# Fitting a minibinder to a bacterial redox protein

The surface this binder covers is mostly helical, with a short stretch of loop at one edge, and it mixes charged side chains with a few hydrophobic ones. It belongs to a putative bacterial redox protein, annotated as a regulator of disulfide bond formation, and the sequence used may be a single domain. Every structure and binding effect described here is computed, and none is measured.

Target sequence: MDVTVEQANDAVHFVARNSEGCEVHIDGSPKVGGTGAGMRPMELVLVSLGTCAAMDLVHILKKQRLDLQKLSFRVHGDRDPAAVPAPFTGFSLHFDLYGDLPAAKVERAVALSVEKYCSVGSMLQLSGPISHSCSIHPPAG

Starting binder, 70 residues: SARKRRLRRKFRRFFRRFRREVRRRGVRDGQELLALALDLVDDLDLDDDEFDDFLDELEDFSDAWARSRQ

Backbone model:
């Protein structure tokens, strides 16, 4: 798997592209000359964890013939602000699922997705524990 | 029971095929393993409870597969 990255300004705004031309914009904080044109590198780590697990979650529920109408989630990473460097020391994911979904099946799918099959999670768990939770909401409308 | 015996035969046939596909495709990690299993599971036409049993069997397969690669 390969990506290309090019500098988009004279500072720290970057654009990453995959082999199909899909783009992600990355920029630094204002303290390091960032202009708000993209996500920070450490934010992308959290995005990659959450979306990797969510893909497995969506696939399991779909193949179980459960009608997931909407999915959103929050990903949090803990880090010591005084450490240099300051890697994440722990992660937490919370999934919000919308639909008429049996709680036991959702909880199992979340656990399998985060704990068993998530490739990004299997890497990041070496840096700290990954916890997960979910809430099931009624169908929209 | 006859239903349980039929399900066990379905799973034995499925996982024999699945092991061959995992090897043939060069599956490299757990997410790829899950995705392939979920692509093939429709062939079994499982009901809700049988799907839970399938996930149990897939976890066992995944653990054995991970150990065989170390």
């Amino acid at each position: 798997m390969d990506v290309t990255v090019e500098q988009a300004n004279d500072a720290v705004h970057f654009v990453a592209r995959n082999s199909e031309g899909c783009e992600v914009h990355i920029d630094g904080s204002p303290k390091v000359g960032g202009t708000g044109a993209g996500m920070r590198p450490m934010e992308l780590v959290l995005v990659s964890l959450g979306t990797c697990a969510a893909m497995d979650l969506v696939h399991i529920l779909k193949k179980q013939r459960l009608d997931l109408q909407k999915l959103s989630f929050r990903v949090h990473g803990d880090r010591d602000p005084a450490a240099v460097p300051a890697p994440f020391t722990g992660f937490s994911l919370h999934f919000d699922l919308y639909g008429d979904l049996p709680a036991a099946k959702v909880e199992r799918a979340v656990a399998l997705s985060v704990e068993k099959y998530c490739s990004v999670g299997s890497m990041l768990q070496l840096s700290g524990p990954i916890s997960h939770s979910c809430s099931i909401h009624p169908p929209a409308g | 029971s006859a239903r349980k015996r039929r399900l066990r035969r379905k799973f034995r046939r499925f996982f024999r095929r699945f092991r061959r596909e995992v090897r043939r495709r060069g599956v490299r990690d757990g997410q790829e393993l899950l995705a392939l299993a979920l692509d093939l599971v429709d062939d079994l036409d499982l009901d809700d409870d049988e799907f839970d049993d399938f996930l149990d069997e897939l976890e066992d397969f995944s653990d054995a597969w991970a150990r065989s690669r170390q």

The binder meets the target mainly through its second and third helices. Each candidate mutates the running best, initially the starting binder, and is compared with it. Mutations are always in the binder.

## Candidate 1: L38Q and D63Q

Do L38Q and D63Q together increase binding, decrease it or leave it unchanged?

Result: Predicted binding decreases.

In the starting binder, L38 in helix 2 rests against target H59, I60 and K63, while D63 in helix 3 forms a salt bridge with target K116. Glutamine makes the first site polar and removes the charge from the second. The candidate cannot be placed reliably on the target, and either mutation could be responsible. Neither is kept.

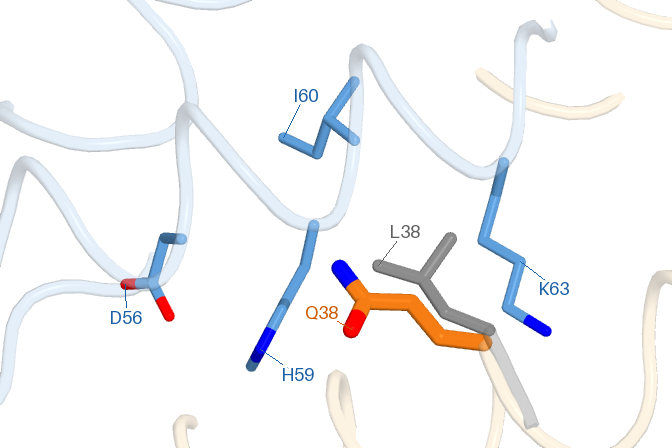
L38Q laid onto the earlier pose near target D56, H59, I60 and K63, with the old side chain gray, the new one orange and target residues blue. Only one of the repeated predictions is pictured each time, with dashes for its possible hydrogen bonds; only those that persist from model to model count as bonds in the text.

## Candidate 2: G30P and Q31H

Is the binder improved by G30P and Q31H?

Result: It appears so; predicted binding improves.

Both sit at the start of helix 2. G30 only grazes target Y117, whereas proline lies against it. H31 gives up glutamine's hydrogen bond to the backbone of target C52 and its packing against target D56, but keeps the hydrogen bonds to D56 and the Y117 backbone. Proline's added nonpolar surface may help, though the mutations are not tested separately. This becomes the running best.

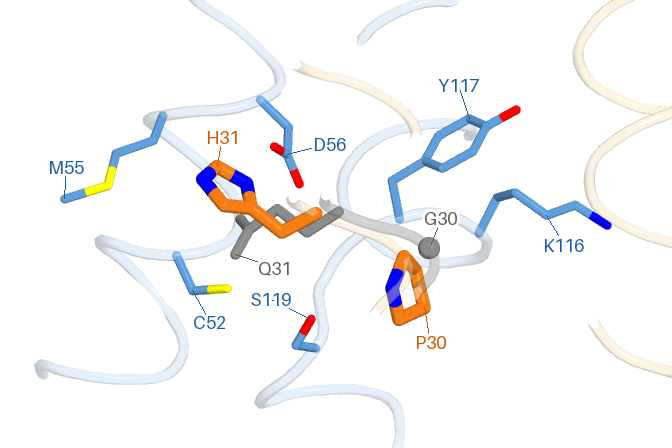
G30P and Q31H beside target C52, D56, Y117 and S119.

## Candidate 3: L46F and D52A

Do L46F and D52A improve complementarity with the target?

Result: No, predicted binding worsens.

Binder D52 in helix 3 hydrogen-bonds to target Q64 and forms salt bridges with K105 and R108. Alanine retains only the backbone hydrogen bond to R108. In the preceding loop, F46 gains a backbone hydrogen bond to target R65, which leucine merely brushes. Losing an acid between basic residues is a plausible cost, but this pair cannot establish that.

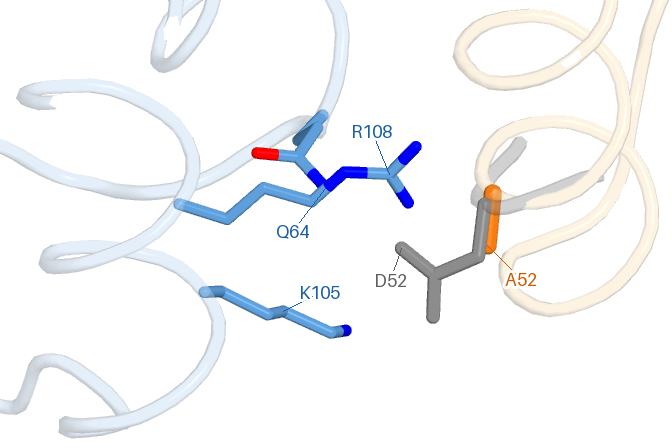
D52A facing target Q64, K105 and R108.

## Candidate 4: L38R

Does L38R raise binding, lower it or leave it alone?

Result: It lowers predicted binding sharply.

No dependable binding arrangement emerges. Leucine offers a compact, nonpolar surface to target H59, I60 and K63. Arginine is longer and brings a positive charge close to that lysine. Together with the earlier glutamine candidate, this suggests that the site favors a hydrophobic side chain.

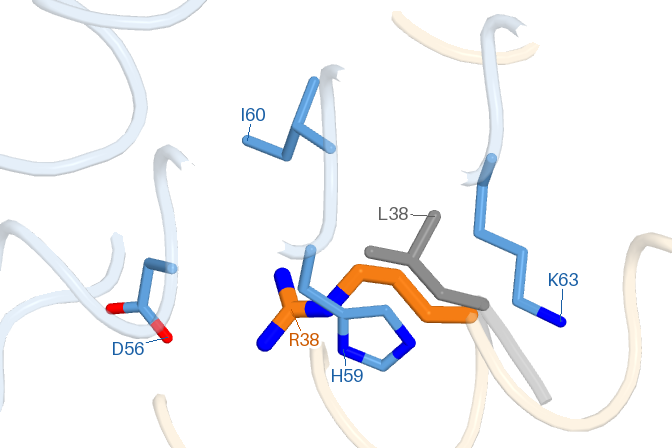
L38R overlaid on the earlier pose, with target D56, H59, I60 and K63.

## Candidate 5: L38R and S62K

Is the binder better with L38R and S62K together?

Result: It appears not; predicted binding is far worse.

Besides replacing L38, this candidate changes binder S62 in helix 3, which touches and hydrogen-bonds to target Y117. The model again cannot settle on a placement. Since L38R has that effect alone, we learn only that lysine at 62 does not rescue it.

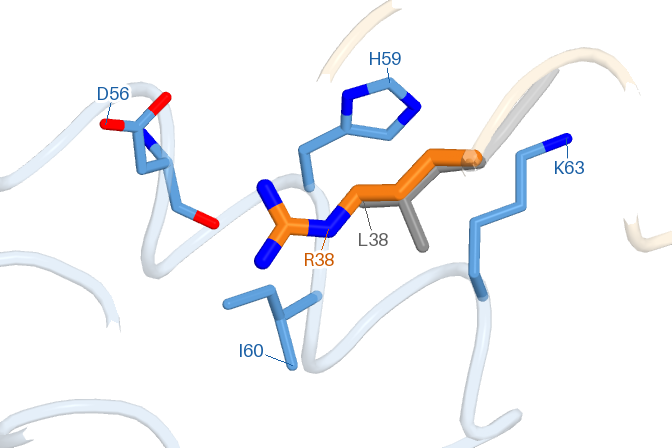
L38R set onto the earlier pose among target D56, H59, I60 and K63.

## Candidate 6: F51Y and D63Q

Do F51Y and D63Q give a better fit to the target?

Result: No, predicted binding worsens greatly.

Binder F51 in helix 3 lies against target K63 and Q64. Tyrosine keeps those contacts and adds a hydrogen bond to the backbone of target I60. However, binder Q63 loses the salt bridge to target K116, binder D45 loses its bridge to R65, and binder S62 no longer packs against Y117. A new hydrogen bond can come with losses across the interface, and the cost here cannot be assigned to one mutation.

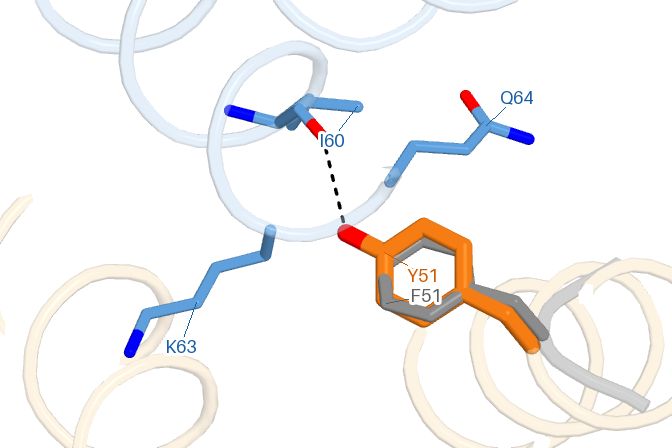
F51Y next to target I60, K63 and Q64.

## Candidate 7: L46D and S62E

With L46D and S62E, is binding increased, decreased or unchanged?

Result: Greatly decreased, in the prediction.

Binder L46 is at the fringe of target R65, and binder S62 hydrogen-bonds to target Y117. Acids might seem suited to this basic surface, yet the candidate has no trustworthy docked position. Glutamate may be too long for the spot beside Y117, or aspartate may disturb the binder's already acidic loop.

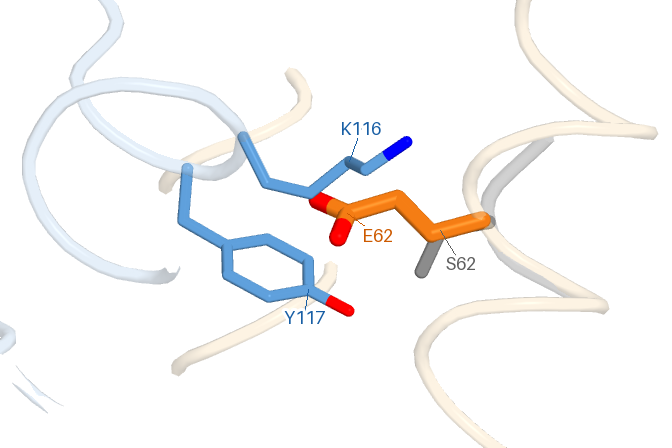
S62E superimposed on the earlier pose near target K116 and Y117.

## Candidate 8: D48T

Does D48T improve the binder?

Result: It appears so; predicted binding is far better.

At the start of helix 3, D48 makes only slight contact with target Q64 and K105. T48 forms hydrogen bonds with Q64, involving the backbone of each residue, and nestles against target L66 and K105. Neighboring binder D49 gains a salt bridge with K105. Threonine's hydroxyl and methyl groups probably suit this partly polar, partly hydrophobic spot better than a carboxylate does. This is the new running best.

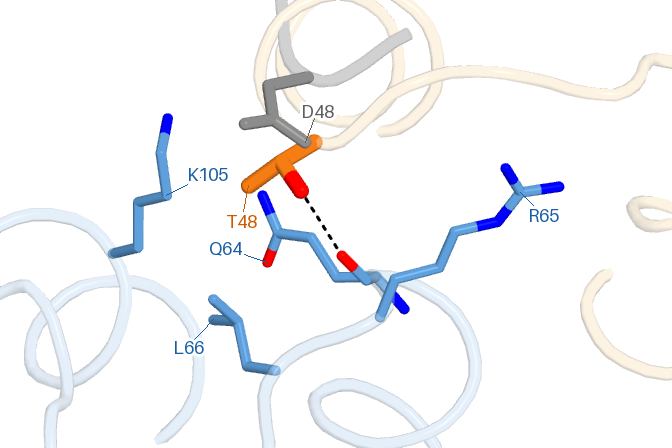
D48T among target Q64, R65, L66 and K105.

## Candidate 9: L55A and L58I

Is complementarity improved by L55A and L58I?

Result: No, predicted binding is much worse.

In helix 3, binder L55 covers target R108 and L112, and binder L58 leans on Y117. The candidate adopts a different pose, with A55 only skimming L112 and K116, and I58 making a backbone hydrogen bond to Y117. Lost hydrophobic bulk could explain the shift, although isoleucine's different branching may also matter.

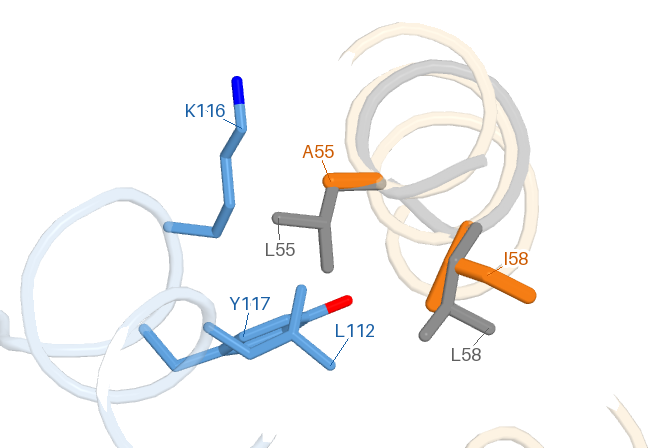
L55A and L58I near target L112, K116 and Y117, with the old binder laid onto the new pose.

## Candidate 10: L46F

Does L46F alone strengthen binding, weaken it or make no difference?

Result: Predicted binding weakens.

In the running best, binder L46 now makes a backbone hydrogen bond to target R65. F46 loses it, and binder L58 loses its packing against target Y117. The same mutation gains that hydrogen bond in candidate 3, which also fares worse, so the bond is no general explanation. The contacts leave the cause unclear.

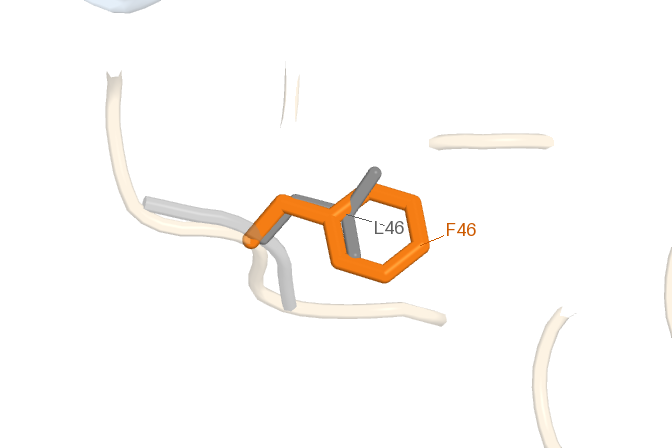
L46F, with no target residue close enough to be drawn.

## Candidate 11: L34W

Is the binder improved by L34W?

Result: It appears not; predicted binding worsens.

Binder L34 in helix 2 fits against target D56, I60 and Y117. Tryptophan contacts L112 and Y117 instead. Binder P30 loses its packing against Y117, while binder H31 loses its hydrogen bond to target D56 and changes how it bonds to the Y117 backbone. The larger ring probably crowds the start of the helix out of position.

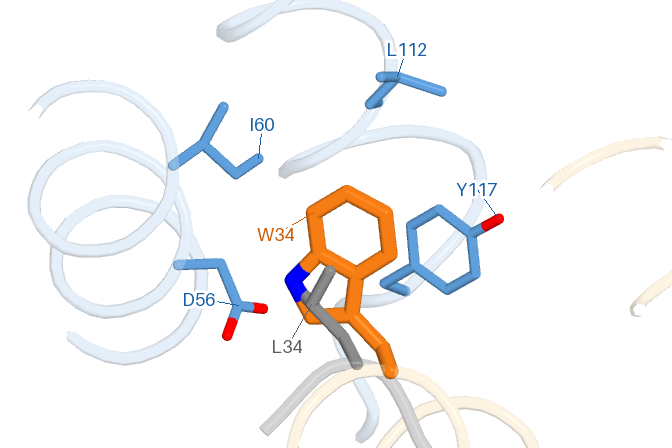
L34W with target D56, I60, L112 and Y117.

## Candidate 12: H31F and E59R

Do H31F and E59R make the surfaces more complementary?

Result: No, predicted binding falls steeply.

The pose changes. Binder F31 lies against target D56 and H59, without histidine's hydrogen bonds to D56 and Y117. In helix 3, binder E59 pairs with target R108 and rests against L112 and K116, but arginine trades these contacts for a hydrogen bond to the K116 backbone. Both mutations remove polar pairings, so either could contribute.

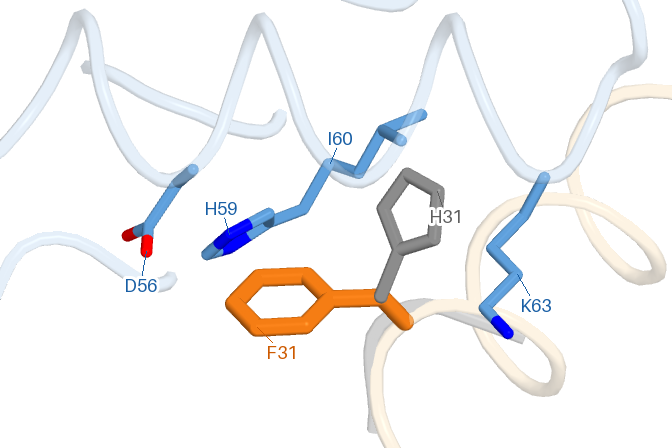
H31F near target D56, H59, I60 and K63, with the old binder laid onto the new pose.

## Candidate 13: D49E

Is binding increased, decreased or unchanged by D49E?

Result: Essentially unchanged, as modelled.

Either acid at this position in helix 3 forms a salt bridge with target K105. The flexible lysine can probably accommodate both lengths. The running best keeps D49.

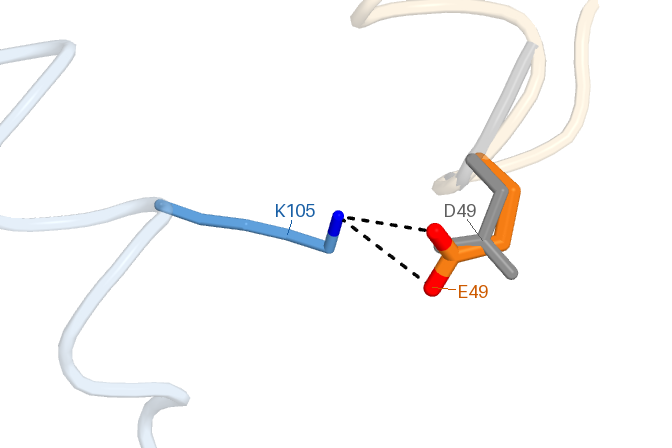
D49E beside target K105.

## Candidate 14: E59R

Does E59R by itself make a better binder?

Result: It appears not; predicted binding is far worse.

The salt bridge to target R108 disappears, along with the packing against L112 and K116. In a changed pose, binder R59 makes a backbone hydrogen bond to target Y117. Placing a positive charge between R108 and K116 likely turns attraction into repulsion. This could also account for candidate 12, leaving the effect of H31F unknown.

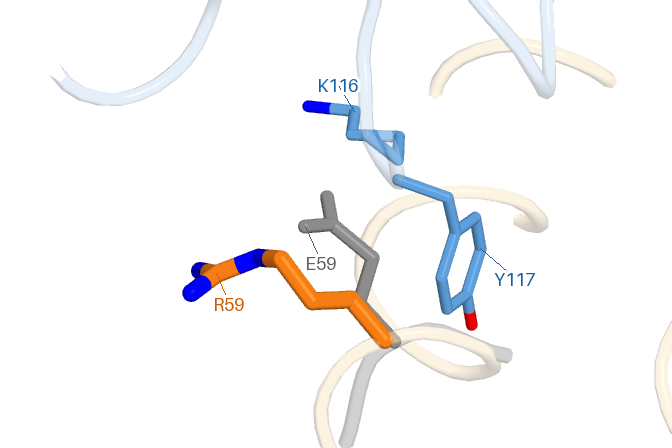
E59R near target K116 and Y117, with the old binder overlaid on the new pose.

## Candidate 15: L34Y and L38K

Do L34Y and L38K improve the fit at the interface?

Result: No, predicted binding worsens markedly.

These binder leucines sit one turn apart, and both contact target I60. With them replaced, the complex cannot be modelled with confidence. The result agrees with the other bulky ring tried at 34 and the other polar residues tried at 38, without separating their effects.

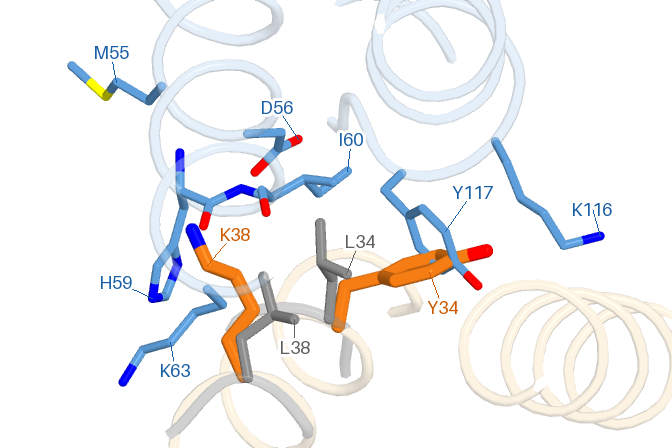
L34Y and L38K laid onto the earlier pose near target D56, H59, I60, K63 and Y117.

## Candidate 16: F51H

Does F51H increase binding, decrease it or leave it unchanged?

Result: Predicted binding decreases greatly.

Histidine replaces the phenyl ring lying against target K63 and Q64 with a smaller, more polar ring, and no reliable placement is found. The tyrosine in candidate 6 also adds polarity, so this site may prefer a purely nonpolar ring.

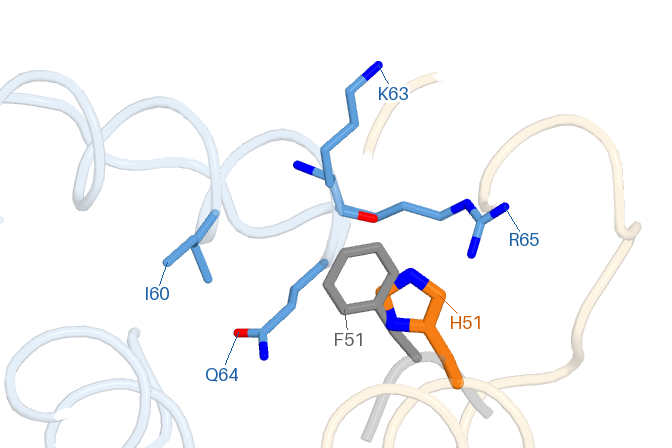
F51H with target I60, K63, Q64 and R65.

## Candidate 17: A35S and S62T

Is the binder improved by A35S and S62T?

Result: It appears so; predicted binding improves.

In helix 2, binder S35 only grazes target H59, as alanine does. Binder T62 keeps serine's hydrogen bond and packing with target Y117 and also reaches K116. Binder E59 gains a salt bridge to K116, and binder T48 gains contact with target R65. In exchange, T48 loses its packing against K105 and its hydrogen bond to the Q64 backbone, and binder L58 leaves Y117. Threonine's extra methyl group is a plausible source of the gain, but it is not tested alone. Both mutations are kept.

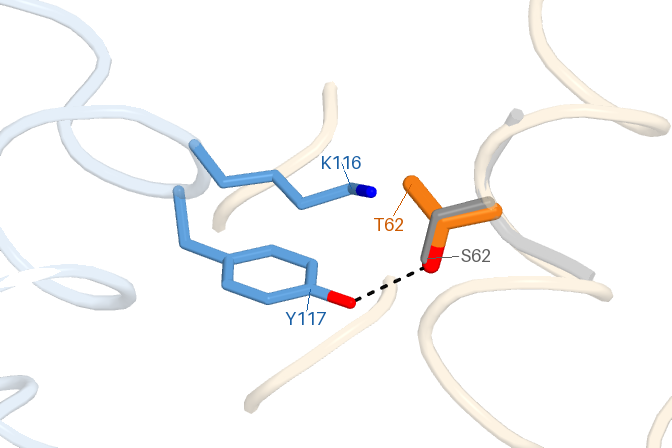
S62T against target K116 and Y117.

## The best design

Candidate 17 is the best overall. It carries G30P, Q31H, A35S, D48T and S62T, has a confidently modelled interface, and is predicted to bind far better than the starting binder.

Final sequence: SARKRRLRRKFRRFFRRFRREVRRRGVRDPHELLSLALDLVDDLDLDTDEFDDFLDELEDFTDAWARSRQ

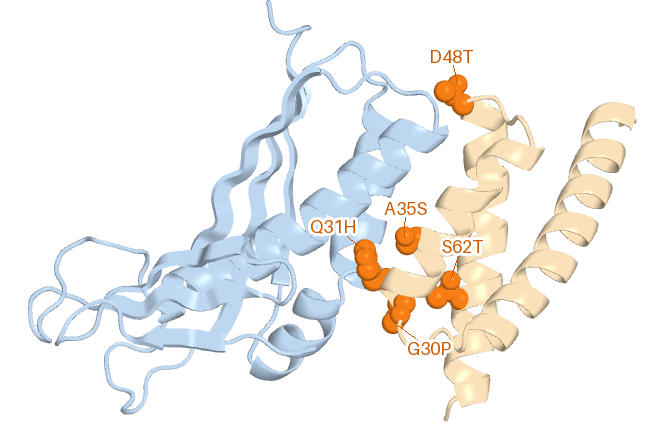
The whole final complex, with the target pale blue, the binder pale orange and side chains that differ from the start as orange spheres.

## What this target wants from a binder

The predictions favor a hydrophobic center of well-matched size. Binder L34 and L38 cover target I60, binder F51 lies against target K63 and Q64, and binder L55 covers target L112. The evidence is clearest for keeping L34, L38 and F51, each of which fares worse when replaced alone.

Around that center, they favor acids facing the target's basic residues. Binder D42 meets K63, D45 meets R65, D49 and D52 meet K105, D52, D56 and E59 meet R108, and E59 and D63 meet K116. Glutamate serves about as well as aspartate at 49. An acid is not always preferred, though: threonine at 48, beside target Q64, gives the largest predicted gain.

Near target Y117, the favored binder residues are P30, H31 and T62, with H31 also hydrogen-bonding to target D56. Each is supported only as part of a pair of mutations.

The predictions argue against large rings at binder positions 34 and 46, polar or charged residues at 38, a polar ring at 51 and a positive charge at 59. More tentatively, they discourage shrinking L55, neutralizing binder D52 or D63, and placing long charged side chains at 62.